The target is an Arc family DNA-binding protein from Klebsiella aerogenes.

Target sequence: MSKFPSQMQDKFNLRFPEGMRDAIAERAKQNGRSMNSEIIQMIEDQLNATKDQGVARGLETLESTIEQQRELIYKQSMLTKELTTSLHGVISALSPGDQWAKNLEEALKMMDNDPVFQKAQKFEDEQKEIKLKGKPESNKFKK

Starting binder sequence: NNITMEELEERFSAKEGLEIYAKAARSFLNFKRLAKELGTISEEYVEKLEKIIIPILKDVLEKA

Co-folded model of the target and the binder:
């Protein structure tokens, strides 16, 4: 013989303020549910609302983390450019046809072709494009 | 005789007329430090660049 459904569920005796039980019963009738099912639905809806607030805080943390990563990538791009510029200066100071100048030119080509360096350069170009478009914020999200 | 990039930067900075080489050494040291912090550039790649650059700067320093 199967267990009764009510014996498979947690139980708690709830006392309602005057009038609340009748209001819940009317709402359950309008929704085509038992009073027990209506109460459970209300609790689930409220618990899900709290869950949605937790998701919103998680998204804010991710946005902060992404901005920090973008700043670090930008700094790396700037240092890579400074290094490349300095090495070009060394090449210009070396005698034409010097084997060291040839070796250094090859190293610079390695840097230009590396996907990591190309990603850093693309990020820098995107930052310049944003600045050239002017005001990325049309004056304060605060309006 | 394993001269370091730090020693090269110091030696070039101490001499007049060699600032371009001092800047190159300094720029590499800054690049290496940040690449290690970020982990986005492999240590193997940084070592490869260092092995190319150090002999060049050492030769320039010896001829100066």
């Amino acid at each position: 013989m199967s267990k009764f459904p009510s014996q498979m569920q947690d139980k708690f005796n709830l006392r309602f303020p005057e009038g609340m039980r009748d209001a819940i019963a009317e709402r359950a009738k309008q929704n085509g549910r038992s009073m027990n099912s209506e109460i459970i639905q209300m609790i689930e809806d409220q618990l899900n609302a709290t869950k949605d607030q937790g998701v919103a805080r998680g998204l804010e943390t991710l946005e902060s983390t992404i901005e920090q990563q973008r700043e670090l990538i930008y700094k790396q791009s700037m240092l890579t450019k400074e290094l490349t510029t300095s090495l070009h200066g060394v090449i210009s100071a070396l005698s034409p046809g010097d084997q060291w100048a040839k070796n250094l030119e090859e190293a610079l080509k390695m840097m230009d072709n590396d996907p990591v360096f190309q990603k850093a350069q693309k990020f820098e170009d995107e930052q310049k494009e944003i600045k050239l478009k002017g005001k990325p914020e049309s004056n304060k999200f605060k309006k | 005789n394993n001269i370091t990039m730090e020693e090269l930067e110091e030696r070039f900075s101490a001499k007049e007329g060699l600032e371009i080489y001092a800047k190159a050494a300094r720029s590499f040291l800054n690049f290496k430090r940040l690449a290690k912090e970020l982990g986005t550039i492999s240590e193997e790649y940084v070592e490869k660049l260092e092995k190319i650059i150090i002999p060049i700067l050492k030769d320039v320093l010896e001829k100066a």

The structures and binding effects described here, however plausible, are computed and not measured.

## Phe28Leu

The first variant carries Phe28Leu in the binder's second helix, and predicted binding is unchanged. Leucine rests against the target's Leu83 just as phenylalanine does, so this hydrophobic contact does not seem to need an aromatic ring. The starting design remains the template, the best design so far and the one each variant is built from and compared with.

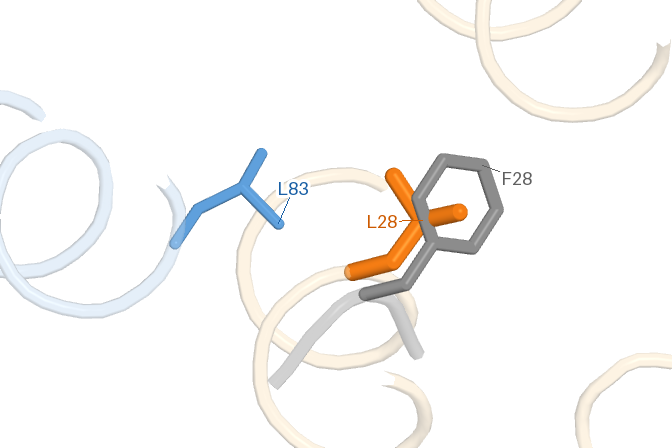
Phe28Leu beside Leu83, with the old side chain in gray, the new one in orange and the target in blue. Only one of the repeated predictions is pictured each time, with dashes for its possible hydrogen bonds; the text follows the consensus of the predictions, so the two can differ.

## Lys48Tyr

With Lys48Tyr, in the binder's third helix, predicted binding is reduced. Lysine lies against the target's Met110, but the tyrosine variant cannot be placed reliably, so its contacts are unknown. Trading a flexible, positively charged side chain for a rigid, neutral ring may suit this spot poorly. Lys48 stays.

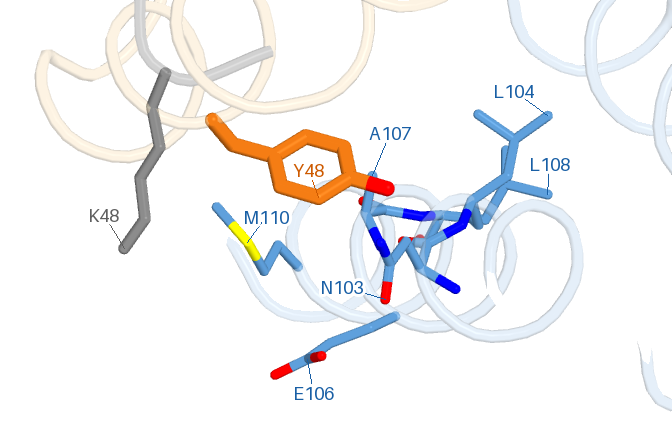
Lys48Tyr overlaid on the template's pose, near target residues including Glu106, Ala107 and Met110.

## Ile56Val

Ile56Val, further along the third helix, is expected to make a much stronger binder. Both side chains contact the target's Trp100 and Leu104. Valine is one carbon smaller and may fit these bulky neighbors more comfortably. The contacts alone do not explain the gain, especially as the binder's Ser27 loses its hydrogen bond to Ser86 and Tyr45 loses touch with Met111. This variant becomes the template.

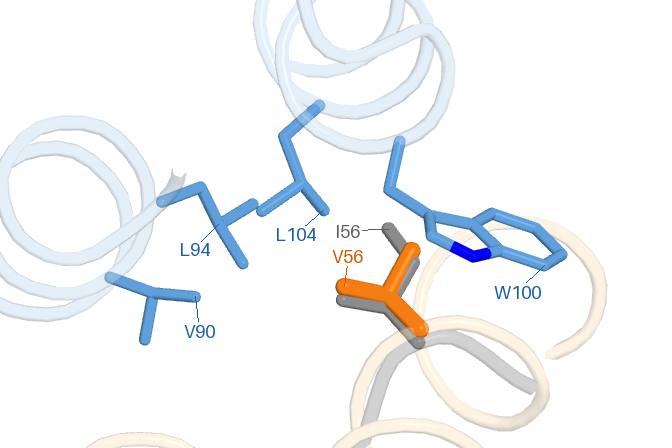
Ile56Val among the target's Val90, Leu94, Trp100 and Leu104.

## Pro55Gly

Next door, Pro55Gly leaves predicted binding about the same. Proline leans on the target's Trp100, which glycine, having no side chain, hardly reaches. Elsewhere, gains and losses may balance: the binder's Ser27 recovers its hydrogen bond and Ile52 reaches Leu104, while Tyr45 and Lys48 loosen their hold on Met110. The template keeps proline.

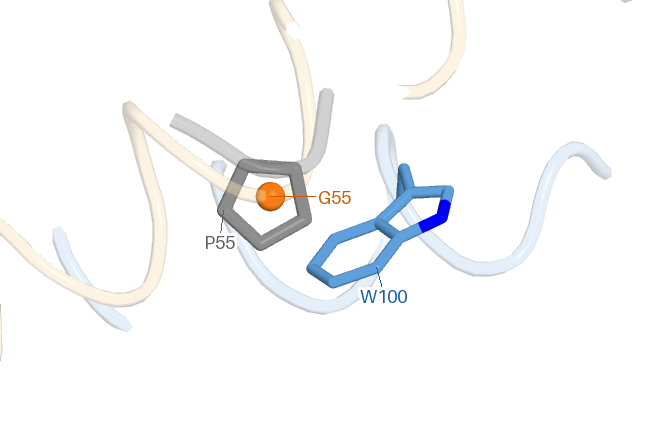
Pro55Gly next to the target's Trp100.

## Ile41Thr

Predicted binding is unchanged by Ile41Thr, in the loop between the binder's second and third helices. Isoleucine sits against the target's Gln76 and Phe117, whereas the smaller, more polar threonine only grazes Gln76, Asp114 and Val116. A large hydrophobic side chain appears dispensable here, but with nothing gained, Ile41 stays.

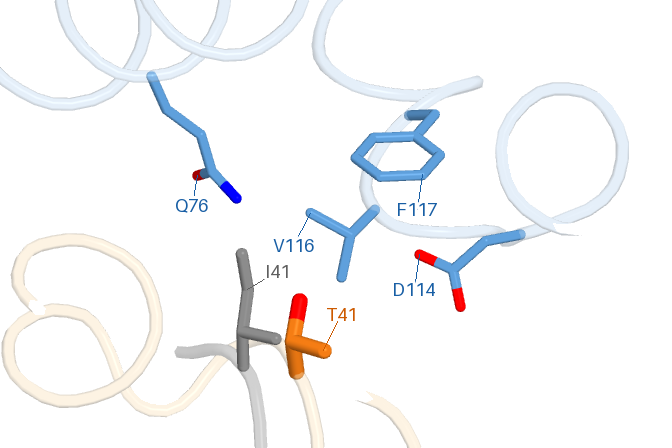
Ile41Thr with the target's Gln76, Asp114, Val116 and Phe117.

## Phe28Asp, Leu49Ile and Asp59Pro

Combining Phe28Asp, Leu49Ile and Asp59Pro greatly reduces predicted binding, and no dependable model of the complex emerges. In the template, Phe28 meets the target's Leu83, Leu49 meets Ala107, Met110 and Met111, and Asp59 hydrogen-bonds to Trp100. A charge against Leu83, a differently branched side chain at 49 or a proline disrupting the third helix could each do harm. Their effects cannot be separated, and none is kept.

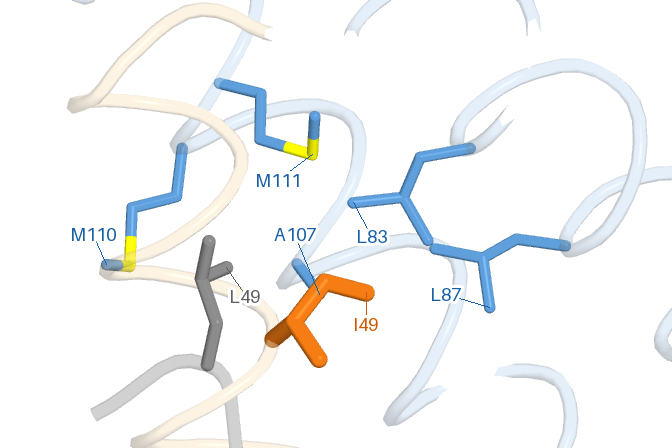
Leu49Ile overlaid on the template's pose, near the target's Leu83, Leu87, Ala107, Met110 and Met111.

## Phe31Asn, Tyr45Phe and Val56Ala

A variant with Phe31Asn, Tyr45Phe and Val56Ala is expected to be a far weaker binder. Its position on the target is uncertain, so only the old contacts offer clues. Asparagine replaces a ring that touches the target's Leu83 and Phe117, phenylalanine lacks the hydroxyl for bonding to Met110's backbone, and alanine offers less to Trp100 and Leu104. Lost hydrophobic contact is a plausible cause, though no single substitution can be blamed. The template stands.

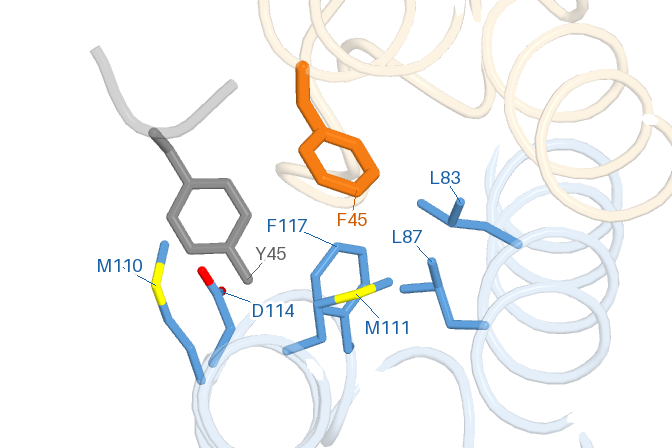
Tyr45Phe overlaid on the template's pose, near target residues including Met110, Met111, Asp114 and Phe117.

## Leu38Phe

Leu38Phe, at the end of the binder's second helix, makes no real difference to predicted binding. Old and new side chains both touch the target's Leu72, and the larger ring finds no further partner. Leucine is retained.

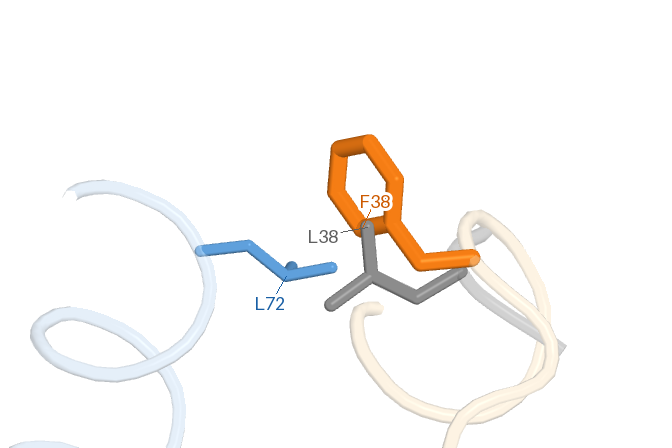
Leu38Phe beside the target's Leu72.

## Leu38Glu, Tyr45Ile and Leu49Phe

With Leu38Glu, Tyr45Ile and Leu49Phe together, predicted binding holds steady. Even the charged glutamate keeps contact with the target's Leu72. Ile45 gives up tyrosine's backbone hydrogen bond and its contacts with Met110 and Phe117, only brushing Asp114. Phe49 leaves Met110 but reaches Phe117 while keeping Ala107 and Met111, so it may make up for the smaller residue one turn away. The set is not adopted.

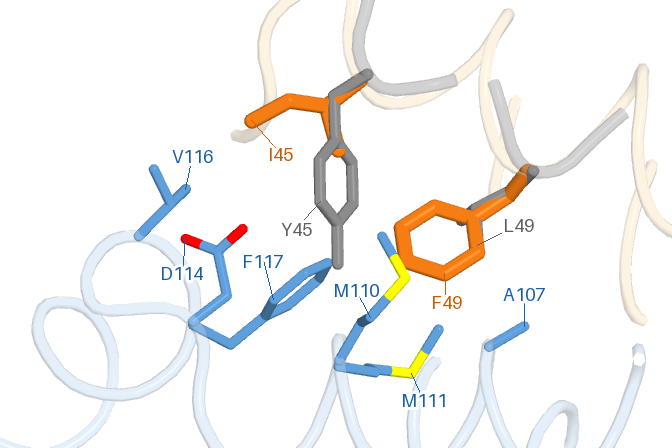
Leu49Phe and Tyr45Ile near the target's Ala107, Met110, Met111, Asp114, Val116 and Phe117.

## Lys23Asn

Predicted binding is unaffected by Lys23Asn in the second helix. Neither side chain does more than skim the target's Ser86, which probably explains why losing the length and charge matters so little. The template keeps Lys23.

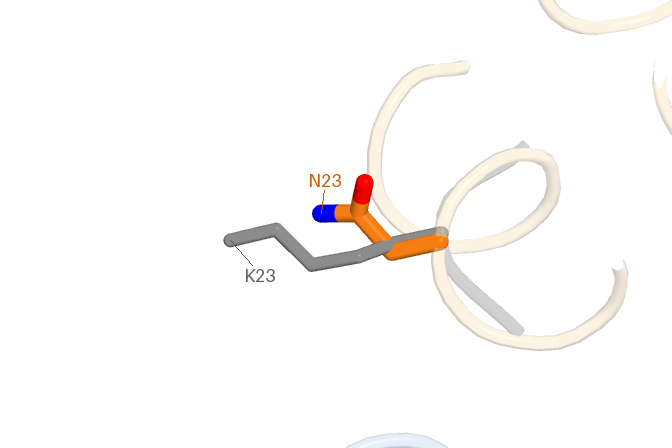
Lys23Asn, with no target residue close enough to be drawn.

## Leu38Trp

Leu38Trp gives a variant expected to bind about as well as the template. Tryptophan spreads beyond the target's Leu72 to Lys75, Gln76 and Leu79. However, the binder's Leu34 loses Lys75 and Gln76, and Asn30 loses Leu79. The big ring seems mostly to take over surface its neighbors already covered, and it is not kept.

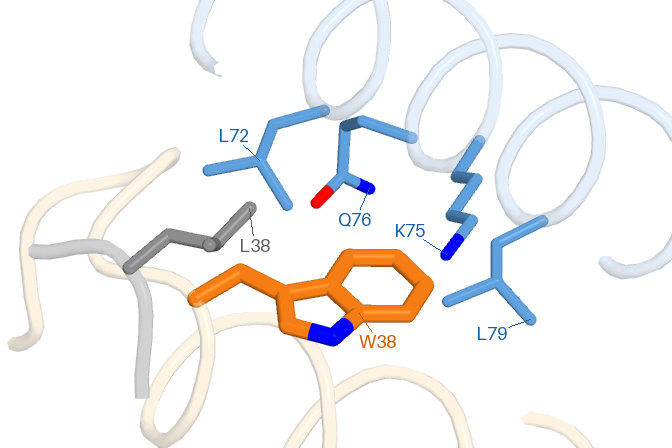
Leu38Trp with the target's Leu72, Lys75, Gln76 and Leu79.

## Leu38Tyr

For Leu38Tyr, predicted binding is also unchanged. Tyrosine touches the target's Leu72 and Lys75, while the binder's Leu34 lets go of Lys75, another exchange of contacts. Position 38 appears to accept aromatic rings without benefiting from them, and leucine stays.

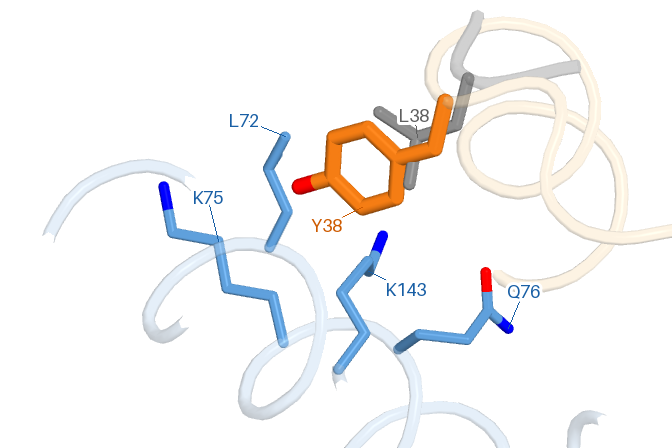
Leu38Tyr near the target's Leu72, Lys75, Gln76 and Lys143.

## Tyr45Ile, Pro55Gly and Asp59Asn

Tyr45Ile, Pro55Gly and Asp59Asn, all in the third helix, together improve predicted binding. Ile45 keeps contact with the target's Met110, without tyrosine's hydrogen bond or its reach to Asp114 and Phe117. Gly55 makes only a glancing contact with Trp100, and Asn59 preserves aspartate's contact and hydrogen bond with that tryptophan while shedding the charge.

These contacts do not account for the improvement. Pro55Gly made no difference alone, and the other two are never tried singly, so the credit belongs to the combination. All three enter the template.

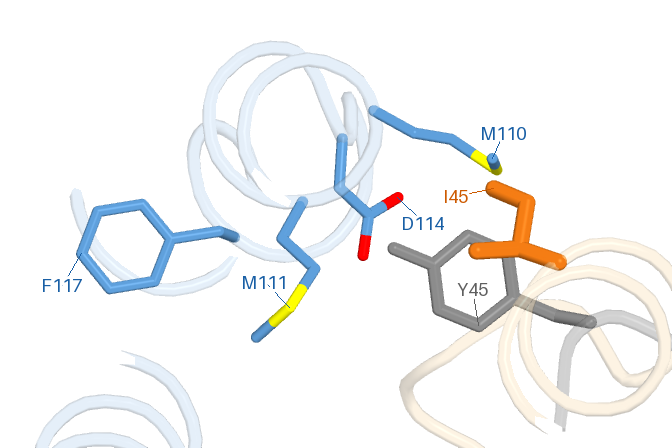
Tyr45Ile near the target's Met110, Met111, Asp114 and Phe117.

## Phe12Leu

Phe12Leu, in the binder's first helix, is expected to give a stronger binder. Neither residue has a lasting contact with the target, so the effect is presumably indirect, perhaps through how the binder's helices settle together. In the loop, Thr40 gains contact with the target's Gln76 and Ala120, and Ile41 with Met111, while Leu49 moves off Met110 and Met111. The substitution is carried forward.

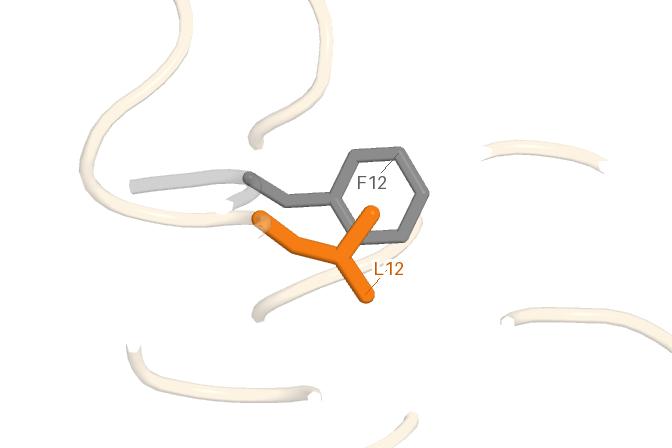
Phe12Leu, with no target residue near enough to be shown.

## Asn30Phe, Ser42Val and Val56Tyr

Predicted binding is sharply reduced with Asn30Phe, Ser42Val and Val56Tyr, and the binder no longer has a trustworthy placement. In the template, Asn30 touches the target's Leu79, Ser42 hydrogen-bonds to Asp114 through both side chain and backbone, and Val56 contacts Trp100 and Leu104. Valine cannot supply serine's hydroxyl, and tyrosine may be too large where a smaller residue helped earlier. Which substitution matters most is unresolved, and all are dropped.

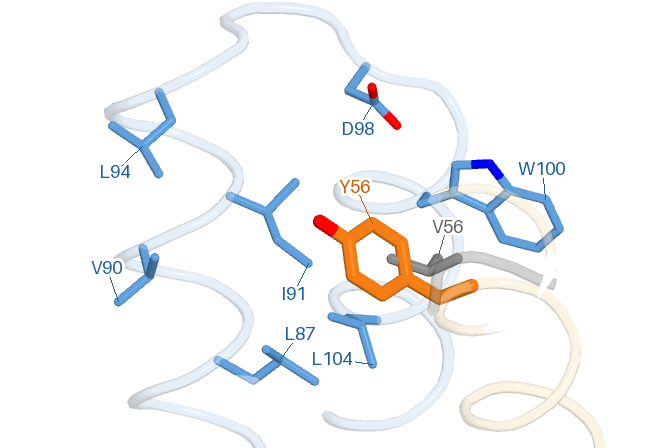
Val56Tyr overlaid on the template's pose, among target residues including Leu87, Val90, Leu94, Trp100 and Leu104.

## Lys48Glu

The Lys48Glu variant is expected to be a weaker binder. Glutamate still touches the target's Met110, but the binder's Thr40 and Ile41 lose the contacts they gained with Phe12Leu. Tyrosine also fared worse here, and both replacements remove a positive charge. That charge may suit a target stretch containing the acidic Glu106, although no salt bridge is identified. Lys48 remains.

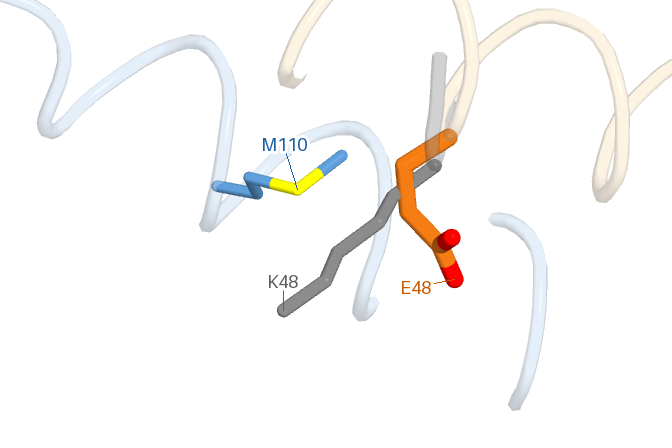
Lys48Glu beside the target's Met110.

## Thr40Leu

In the loop, Thr40Leu reduces predicted binding. Threonine hydrogen-bonds to the target's Gln76 and also touches Ala120. Leucine still meets Gln76 but can form no side-chain hydrogen bond, and it loses Ala120. The whole binder shifts, taking its Ser27 and Phe28 off Leu83. The small polar residue probably helps set the binder's position, and it stays.

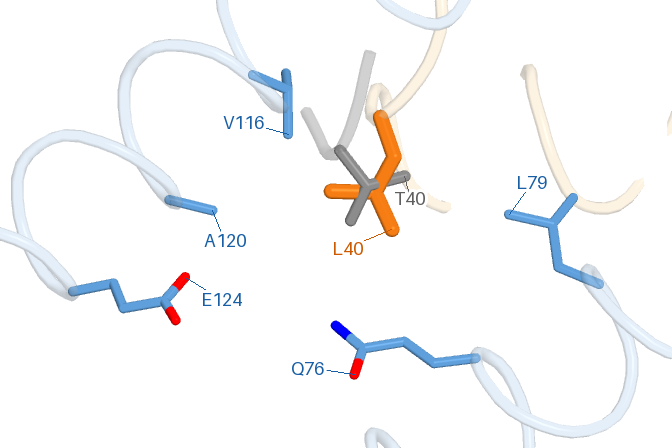
Thr40Leu near the target's Gln76, Leu79, Val116, Ala120 and Glu124.

## Ser42Tyr

With Ser42Tyr, predicted binding is greatly reduced. Serine's hydrogen bonds to the target's Asp114 disappear. Tyrosine instead bonds to Gln76 and lies against Val116 and Phe117, while the binder's Thr40 loses its hold on Gln76 and Ala120. The ring apparently disrupts both of the loop's polar anchors, and its new contacts do not compensate. Ser42 is kept.

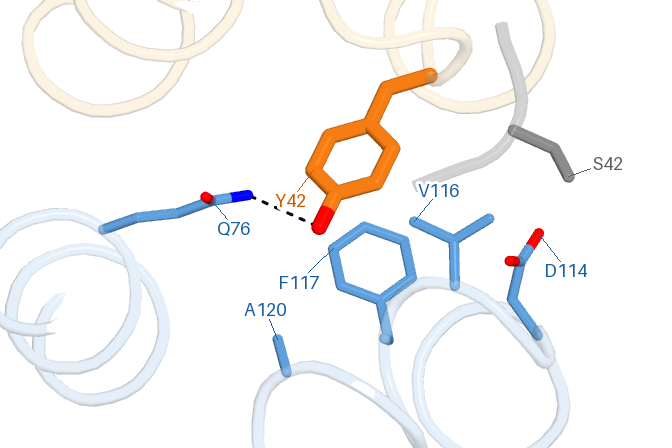
Ser42Tyr with the target's Gln76, Asp114, Val116, Phe117 and Ala120.

## What this target wants from a binder

The best design overall carries Phe12Leu, Tyr45Ile, Pro55Gly, Ile56Val and Asp59Asn. It is expected to be a much stronger binder than the starting design, and its interface is modelled with confidence.

Final binder sequence: NNITMEELEERLSAKEGLEIYAKAARSFLNFKRLAKELGTISEEIVEKLEKIIIGVLKNVLEKA

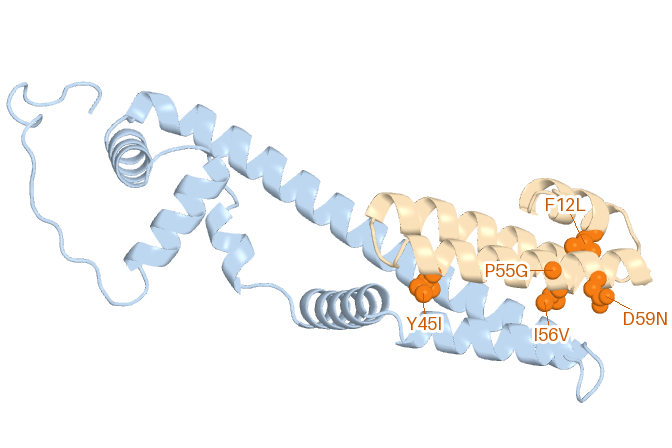
The final complex, with the target in pale blue, the binder in pale orange and the side chains that differ from the start as orange spheres.

The predictions favor two helices with largely hydrophobic faces. On the binder's second helix, Tyr21, Phe28, Phe31 and Leu34 cover the target from Val90 through Leu83 to Lys75, with leucine serving equally well at 28. On the third, Ile45, Leu49, Ile52, Ile53 and Val56 meet Met110, Met111, Ala107, Leu87, Leu104 and Trp100. Valine is preferred to isoleucine at 56, while alanine and tyrosine there appear only in combinations with much weaker predicted binding.

In the connecting loop, the predictions favor small hydrogen-bonding side chains: Thr40 for the target's Gln76 and Ser42 for its Asp114. They also favor lysine at binder position 48 and, away from the interface, leucine at 12. Positions 23, 38, 41 and 55 tolerate the single substitutions tried.

The changes to avoid are bulky residues at 40 or 42, loss of the positive charge at 48 and, more tentatively, polar replacements for Phe28 or Phe31. Extra bulk brings no predicted gain here, even when the larger side chain touches more of the target.